Client: The target is a DUF2188 domain-containing protein from Alphaproteobacteria, possibly just one domain of it. Its sequence: MQLEDSEMAQKGQHVVPSGGKWAVRRSGAERASGVFSTQEEAVSRARELAKTQGTELYIHGRDGRIRERSSYGKDPYPPKG

The starting nanobody, numbered sequentially along its chain: QVQLQESGGGLVQAGGSLRLSCAKSGRSSSIFAMGWFRQAPGKEREFVAAIYWGINNTNYADSVKGRFTILRDKGMNTAYLQMNSLEPEDTAVYYCAAMRLPRGYPGEYDFWGQGTQVTVSS

Computed backbone of the complex, before any changes:
């Protein structure tokens, strides 16, 4: 059995909607690292963490889509290029 | 090829409950998220709810928050939408959708089911 891919897909820092607020979660973490009233605050915190740890930043939209991905280390999924 | 199959739609009276299921089948794929969308006659398709694999997080449209719950089965590629306190305005075709791992680009919902009708009578 393979755990299909969710663990690989989740590496990095994620900004996700959380009720009427925005949460920052590290991939695989049980709890959010922080919850913020605005997306801008959450993005700022998540970017700081991703830069410090040399990982990915994923920004989720309220419409269920991933709006942005940024890499701050060795990019495991480089842009086509 | 990934296929999505919705089930659980039907006719229900206002105030009632329904549970929709979406089963993923076909060849293995890297699924990052699954979501529910709906389209009422004469309206554009709108987002209802999403669940993201691996981070155990959910997102809901404001119109359904507190009434609908999206769930998943860890051992199966299945998502559920529990719909409580249904109102006539919830009447729509409900579509399940799935998003693969974003590879270098923002993610999009690449796979869609055929839809299941939910009708809420007053």

Where does it sit?

Consultant: Against the target's strand residues H14, V16, R25 and H60, and the loop from R62 to I66. Every structure and outcome here is computed, not measured. Mutated residues are always the nanobody's, and the partners they touch are the target's. Each round is compared with the parent sequence, the best design so far.

Client: The first round is M99→D, G104→N and Y109→R, in CDR3. M99 rests on R65 and I66, G104 grazes R69 and Y77, and Y109 lies against G64 and R65, hydrogen-bonding to the G64 backbone. Which way does binding move?

Consultant: Sharply down, in the prediction, with no reliable pose. Replacing two packing side chains with charges may undo the hold on that loop.

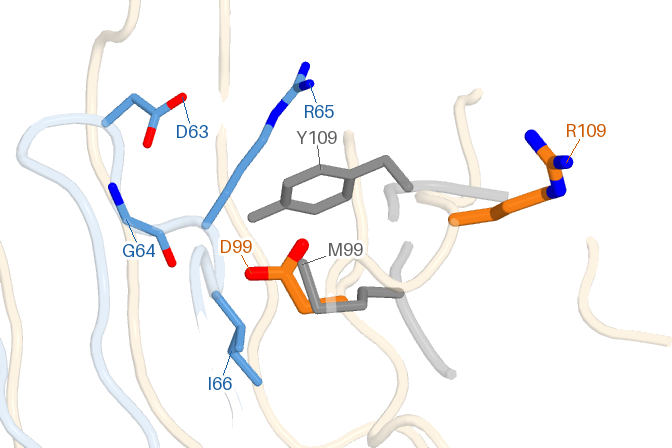
M99→D and Y109→R near target D63 to I66, with old side chains gray, new ones orange and target residues blue. Dashes in these pictures mark polar contacts in a single prediction; some don't hold up in repeat predictions, and the text doesn't count them.

Client: Next, G54→E and I55→D in CDR2, with P102→A in CDR3. G54 skims Q10 and G28, I55 contacts H14 and bonds to R25 through its backbone, and P102 touches I66. What happens to the interaction?

Consultant: Nothing notable is predicted, so the parent sequence stays. In a shifted pose, E54 has no steady partner and D55 forms a salt bridge with R25, perhaps offsetting lost hydrophobic contact.

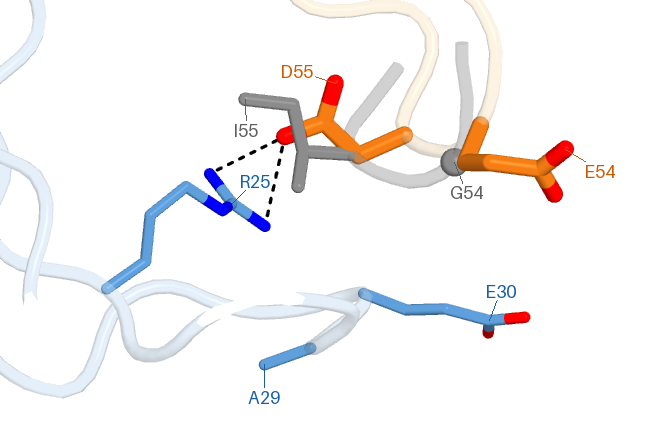
I55→D and G54→E near target R25, A29 and E30, with the old binder laid onto the new pose.

Client: Take G54→N, M99→E and G107→W. G54 and M99 sit as before, and G107 shares a backbone hydrogen bond with I66. True or false: binding changes very little.

Consultant: False; predicted binding falls steeply, and no dependable pose emerges. Tryptophan may not fit where the two backbones meet, though the other mutations could also be responsible.

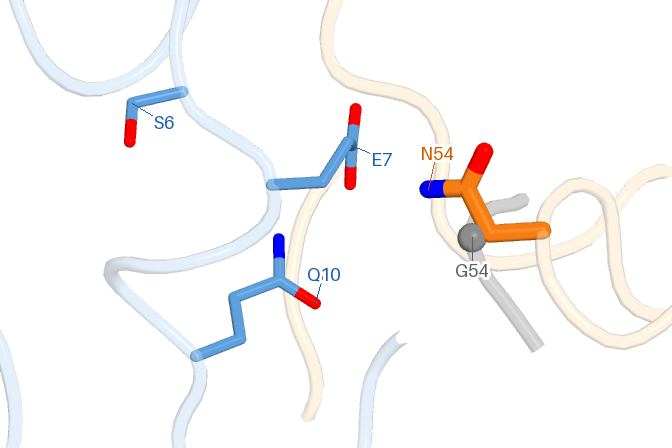
G54→N near target S6, E7 and Q10.

Client: Now N56→Y, N57→T and T58→E, in CDR2. N56 brushes R25, N57 rests on V16, and T58 has no regular partner. Up or down?

Consultant: Predicted binding improves greatly, and this becomes the parent sequence. The pose shifts: Y56 covers G28, A29 and E30 and makes a backbone hydrogen bond to R25, T57 meets V16 and R25, and E58 grazes P17. The broader packing plausibly helps, but the three share the credit.

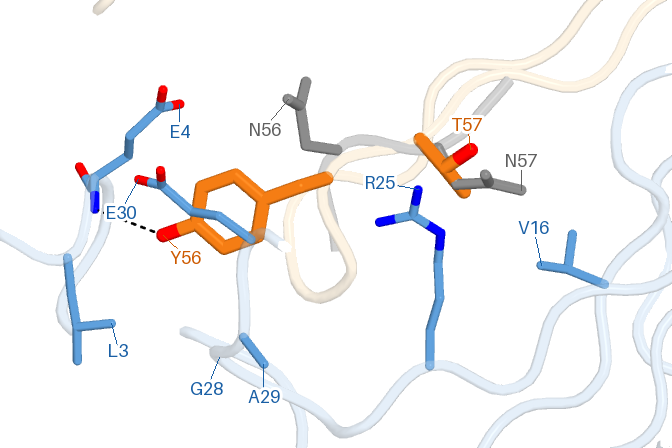
N56→Y and N57→T near target V16, R25 and G28 to E30.

Client: What do Y52→N, G54→Y and Y56→H do? Y52 lies on H60 and bonds to the G64 backbone, G54 pairs backbones with G28, and Y56 covers G28 to E30.

Consultant: They loosen the modelled interaction considerably. Y54 keeps the backbone bond, but N52 and H56 only skim their partners, suggesting that these smaller, polar side chains fill the space poorly.

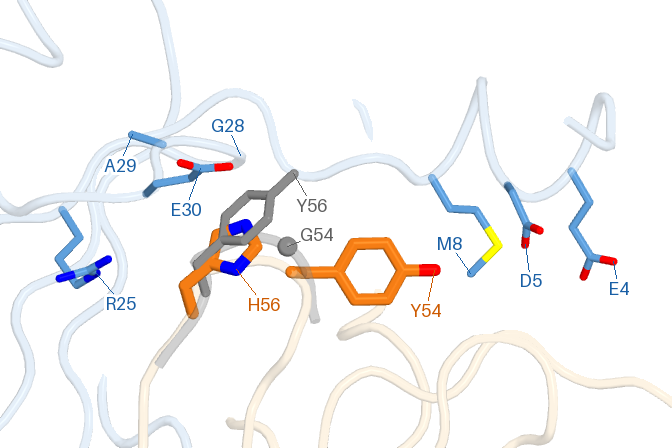
Y56→H and G54→Y near target R25 and G28 to E30.

Client: Consider Y52→S, G104→S and Y105→F. Y52 holds H60 and G64, while the other two just reach R69. Is it true that little changes?

Consultant: No; expected binding is far weaker, without a trustworthy pose. Serine gives up the most contact, making position 52 the likeliest cause.

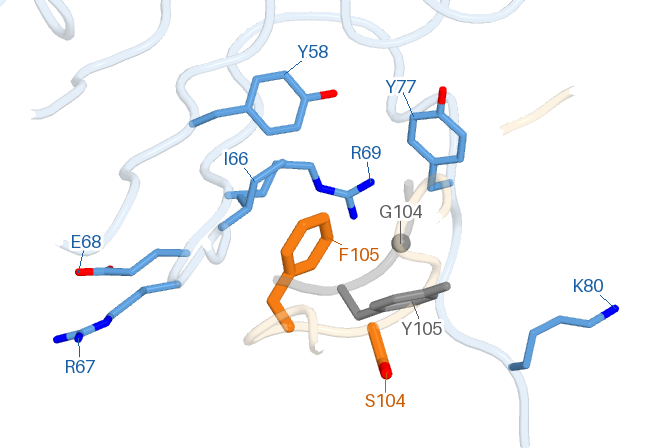
Y105→F and G104→S near target I66 to R69.

Client: Then R103→F, G104→F and Y109→E. R103 leans on Y77, G104 brushes R69, and Y109 sits against G64 and R65. Which direction?

Consultant: Steeply downward, as computed, and no pose is convincing. Glutamate might seem to suit R65, but probably cannot replace the ring's packing. The added phenylalanines may also interfere.

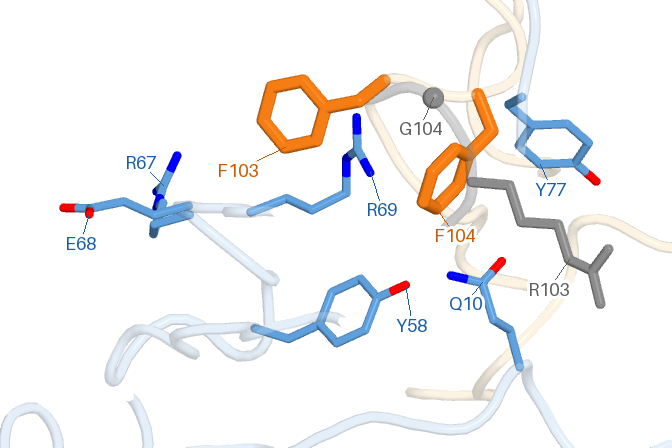
R103→F and G104→F near target Y58, R69 and Y77, with the variant laid onto the earlier design's pose.

Client: How do Y56→D, G107→Y and Y109→P affect the interaction? The old residues contact G28 to E30, the I66 backbone, and G64 and R65, respectively.

Consultant: They are predicted to loosen it severely, leaving no credible pose. Three contact points change at once, and aspartate near the target's E30 may add repulsion.

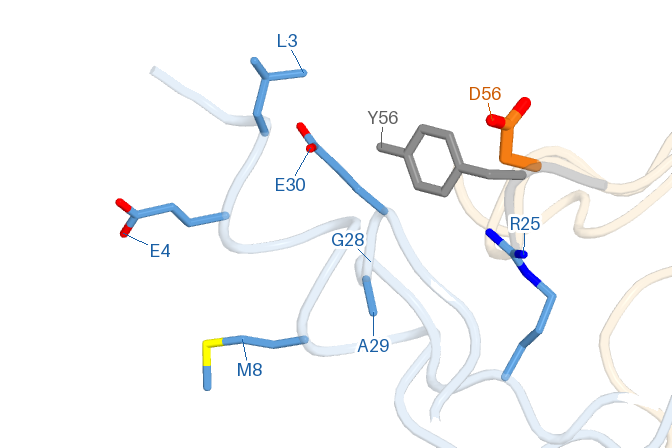
Y56→D near target R25 and G28 to E30.

Client: Now Y52→N, Y56→N and G104→D. The tyrosines rest on H60 and on G28 to E30, and G104 skims R69. True or false: binding hardly moves.

Consultant: False; it deteriorates greatly in the prediction. The pose shifts, N52 and N56 retain only glancing contacts, and D104 finds no lasting partner. Losing both rings probably removes too much packing.

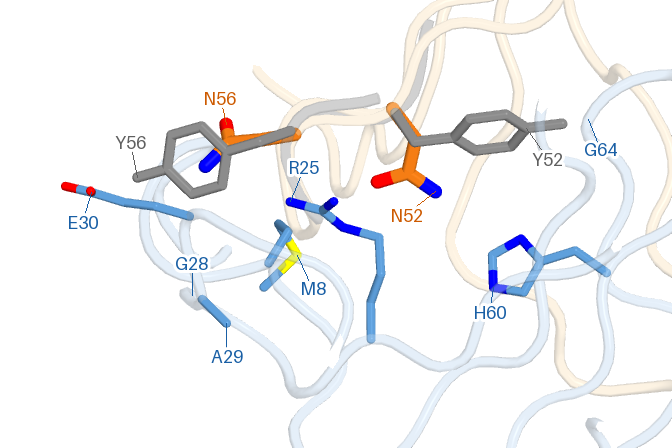
Y56→N and Y52→N near target G28 to E30, H60 and G64.

Client: Next, Y52→L, L101→W and P102→L. Y52 contacts H60 and G64, L101 touches A9, and P102 lies on Y58 and I66, with a backbone bond to Y58. Which way does binding go?

Consultant: Predicted binding improves, and all three are carried forward. In a shifted pose, L52 sits on G64 and L102 grazes Q10, while W101 spreads over Q10, H14 and Y58 and hydrogen-bonds to Q10. The nanobody's T57 also gains a bond to R25, so the benefit may come from the overall fit.

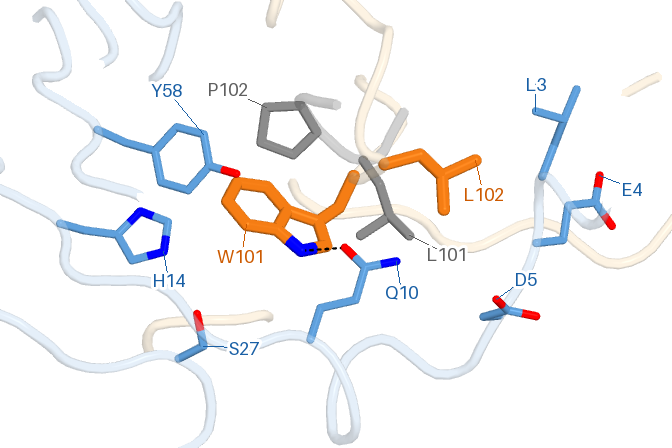
L101→W and P102→L near target Q10, H14 and Y58.

Client: What about W101→L, G104→D and P106→G? W101 spans Q10, H14 and Y58, G104 has no steady partner, and P106 brushes I66 and R69.

Consultant: The modelled interaction holds about level, and the parent sequence stays. L101 only grazes Q10, G106 skims R69, and D104 remains unengaged. Tryptophan's extensive contacts appear dispensable.

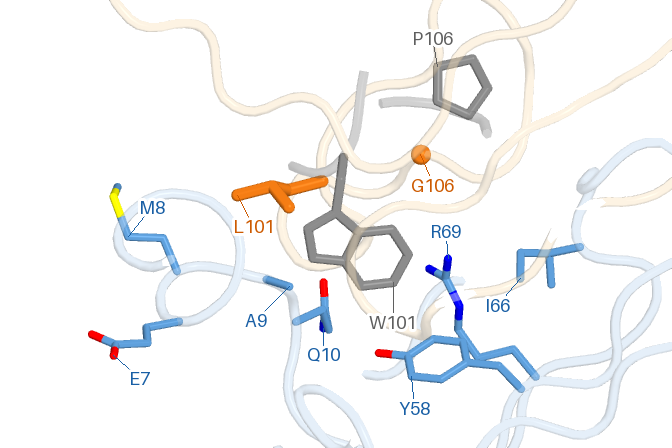
W101→L and P106→G near target Q10, Y58, I66 and R69.

Client: Take L52→V, Y56→N and W101→L. L52 touches G64, Y56 covers G28 to E30, and W101 sits as before. Does binding stay much the same?

Consultant: No, the prediction is much worse. The pose shifts, V52 loses steady contact, N56 barely reaches its neighbours, and L101 rests on Q10. Valine may be too short, especially with position 56 shrinking too.

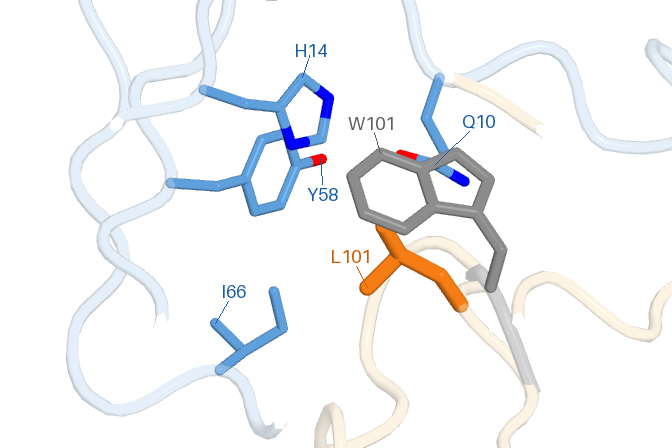
W101→L near target Q10, H14, Y58 and I66, with the old binder laid onto the new pose.

Client: Now W53→F, W101→L and P106→G. W53, in CDR2, has no consistent partner; W101 lies on Q10, H14 and Y58; and P106 skims I66 and R69. Up or down?

Consultant: Up, as predicted, giving a new parent sequence. The pose shifts, L101 settles on Y58 and I66, and the G106 backbone bonds to R69. The earlier level result had G104→D in place of W53→F, so that difference seems to matter. F53 has no steady target contact, however, so the contacts don't explain why.

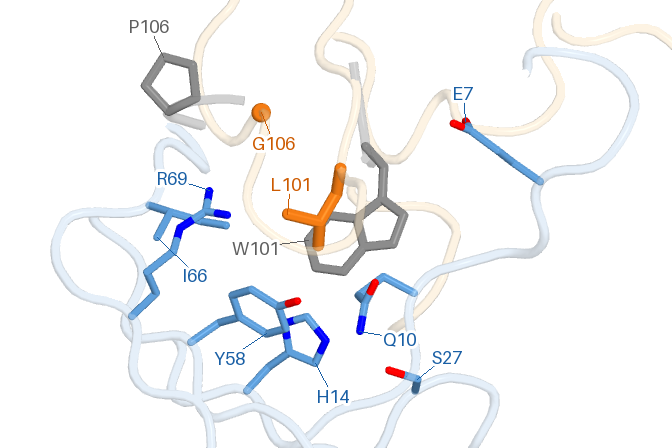
W101→L and P106→G near target Y58, I66 and R69.

Client: What do S28→T, L52→M and G104→D do? S28, in CDR1, grazes E4, L52 rests on H60 and G64, and G104 brushes R69.

Consultant: Little, according to the prediction, and they are not kept. T28 has no regular partner and D104 still only brushes R69. M52 touches V16 and G64, apparently an adequate hydrophobic substitute.

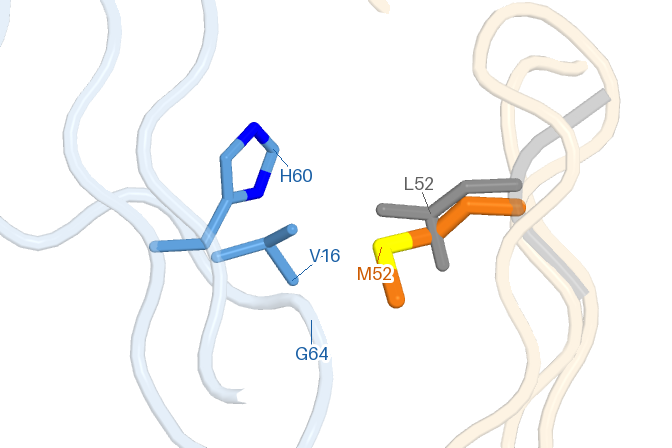
L52→M near target V16, H60 and G64.

Client: Consider G54→V, N59→S and Y109→L. G54 pairs backbones with G28, N59 bonds to the R62 backbone, and Y109 bonds to the D63 backbone while lying on R65. True or false: the effect is small.

Consultant: False; computed binding drops heavily, with no reliable pose. Leucine cannot make tyrosine's side-chain hydrogen bond, and serine may be too short to make asparagine's.

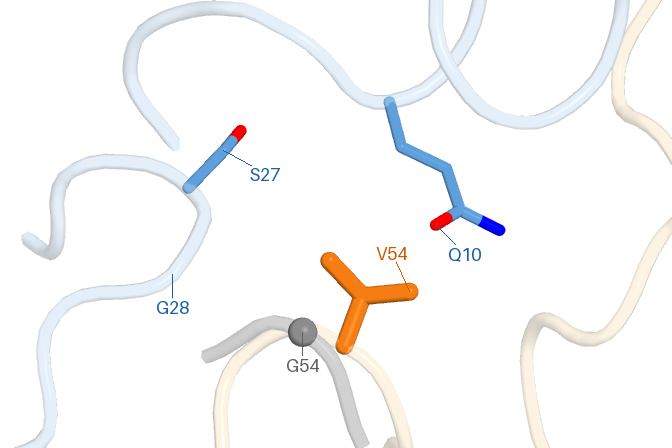
G54→V near target Q10, S27 and G28.

Client: Then Y56→D, M99→G and G104→N. Y56 covers G28 to E30, M99 lies on G64 and R65, and G104 skims R69. Which direction?

Consultant: Predicted binding deteriorates. In a shifted pose, D56 only grazes R25, G99 loses steady contact, and N104 still skims R69. Removing two packing side chains is the likely cost.

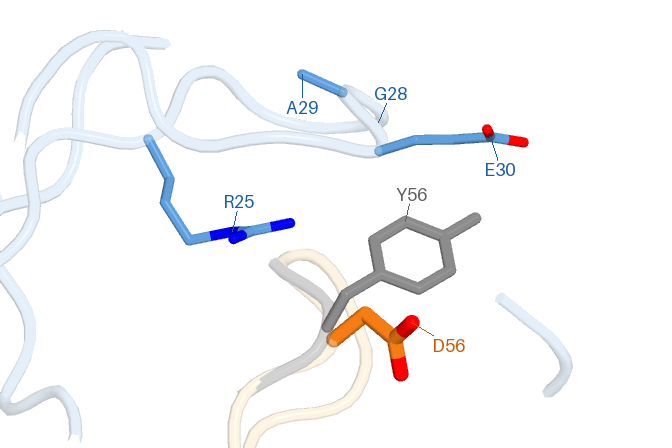
Y56→D near target R25 and G28 to E30.

Client: And L52→F, Y56→N and T57→N? L52 contacts H60 and G64, Y56 covers G28 to E30, and T57 touches V16 and bonds to R25.

Consultant: The predicted interaction holds, so the parent sequence stays. The pose shifts, F52 keeps both partners, N57 rests on V16 and R25, and N56 makes only light contact. Tyrosine at 56 is thus not essential, perhaps because the ring at 52 compensates.

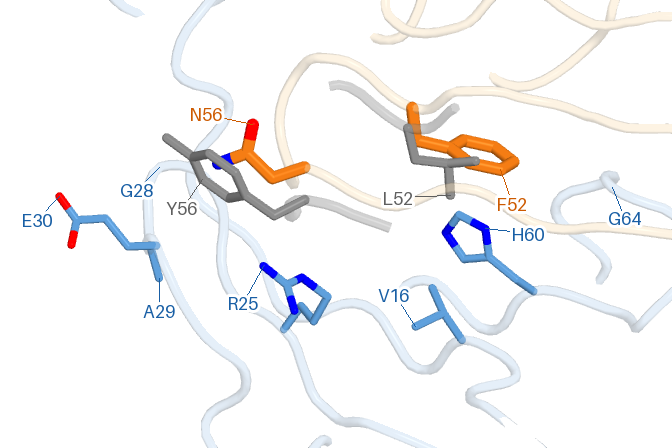
Y56→N and L52→F near target G28 to E30, H60 and G64.

Client: Which design is best overall?

Consultant: The one carrying Y52→L, W53→F, N56→Y, N57→T, T58→E, P102→L and P106→G. Its modelled interface is confident, and it is predicted to bind far better than the start: QVQLQESGGGLVQAGGSLRLSCAKSGRSSSIFAMGWFRQAPGKEREFVAAILFGIYTENYADSVKGRFTILRDKGMNTAYLQMNSLEPEDTAVYYCAAMRLLRGYGGEYDFWGQGTQVTVSS

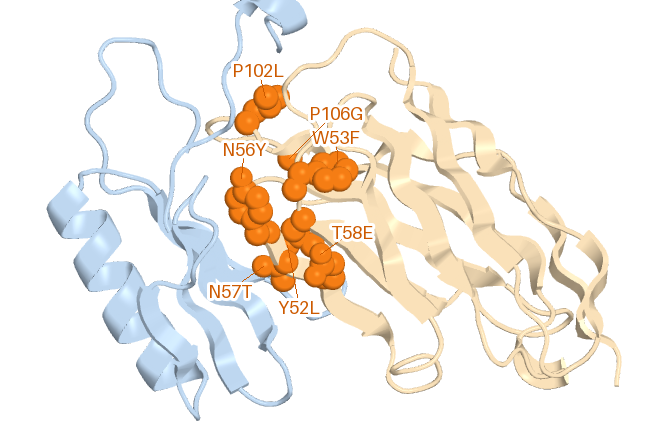
The final complex, with the target pale blue, the binder pale orange and side chains that differ from the start as orange spheres.

Client: So what does this target want from a binder?

Consultant: The predictions favor a hold on two neighbouring patches, though the mutations came in groups, so individual preferences are inferred.

On the first, the target's V16, R25 and G28 to E30 meet CDR2, where a small threonine at 57 and a broad tyrosine at 56 do well. On the second, the target's H60 to I66 suits a sizeable hydrophobic residue at the nanobody's 52, such as leucine, methionine or phenylalanine. There the nanobody also uses methionine at 99 for packing, asparagine at 59 and tyrosine at 109 for bonds to the target's backbone, and D62 and E108 for salt bridges with the target's R62 and R65. Its F32 and L101 add packing, and its glycines at 106 and 107 make backbone bonds to R69 and I66.

The predictions argue against short side chains at 52, acids or glycine at 99, aspartate at 56, bulky rings at 107, and replacing the tyrosine at 109.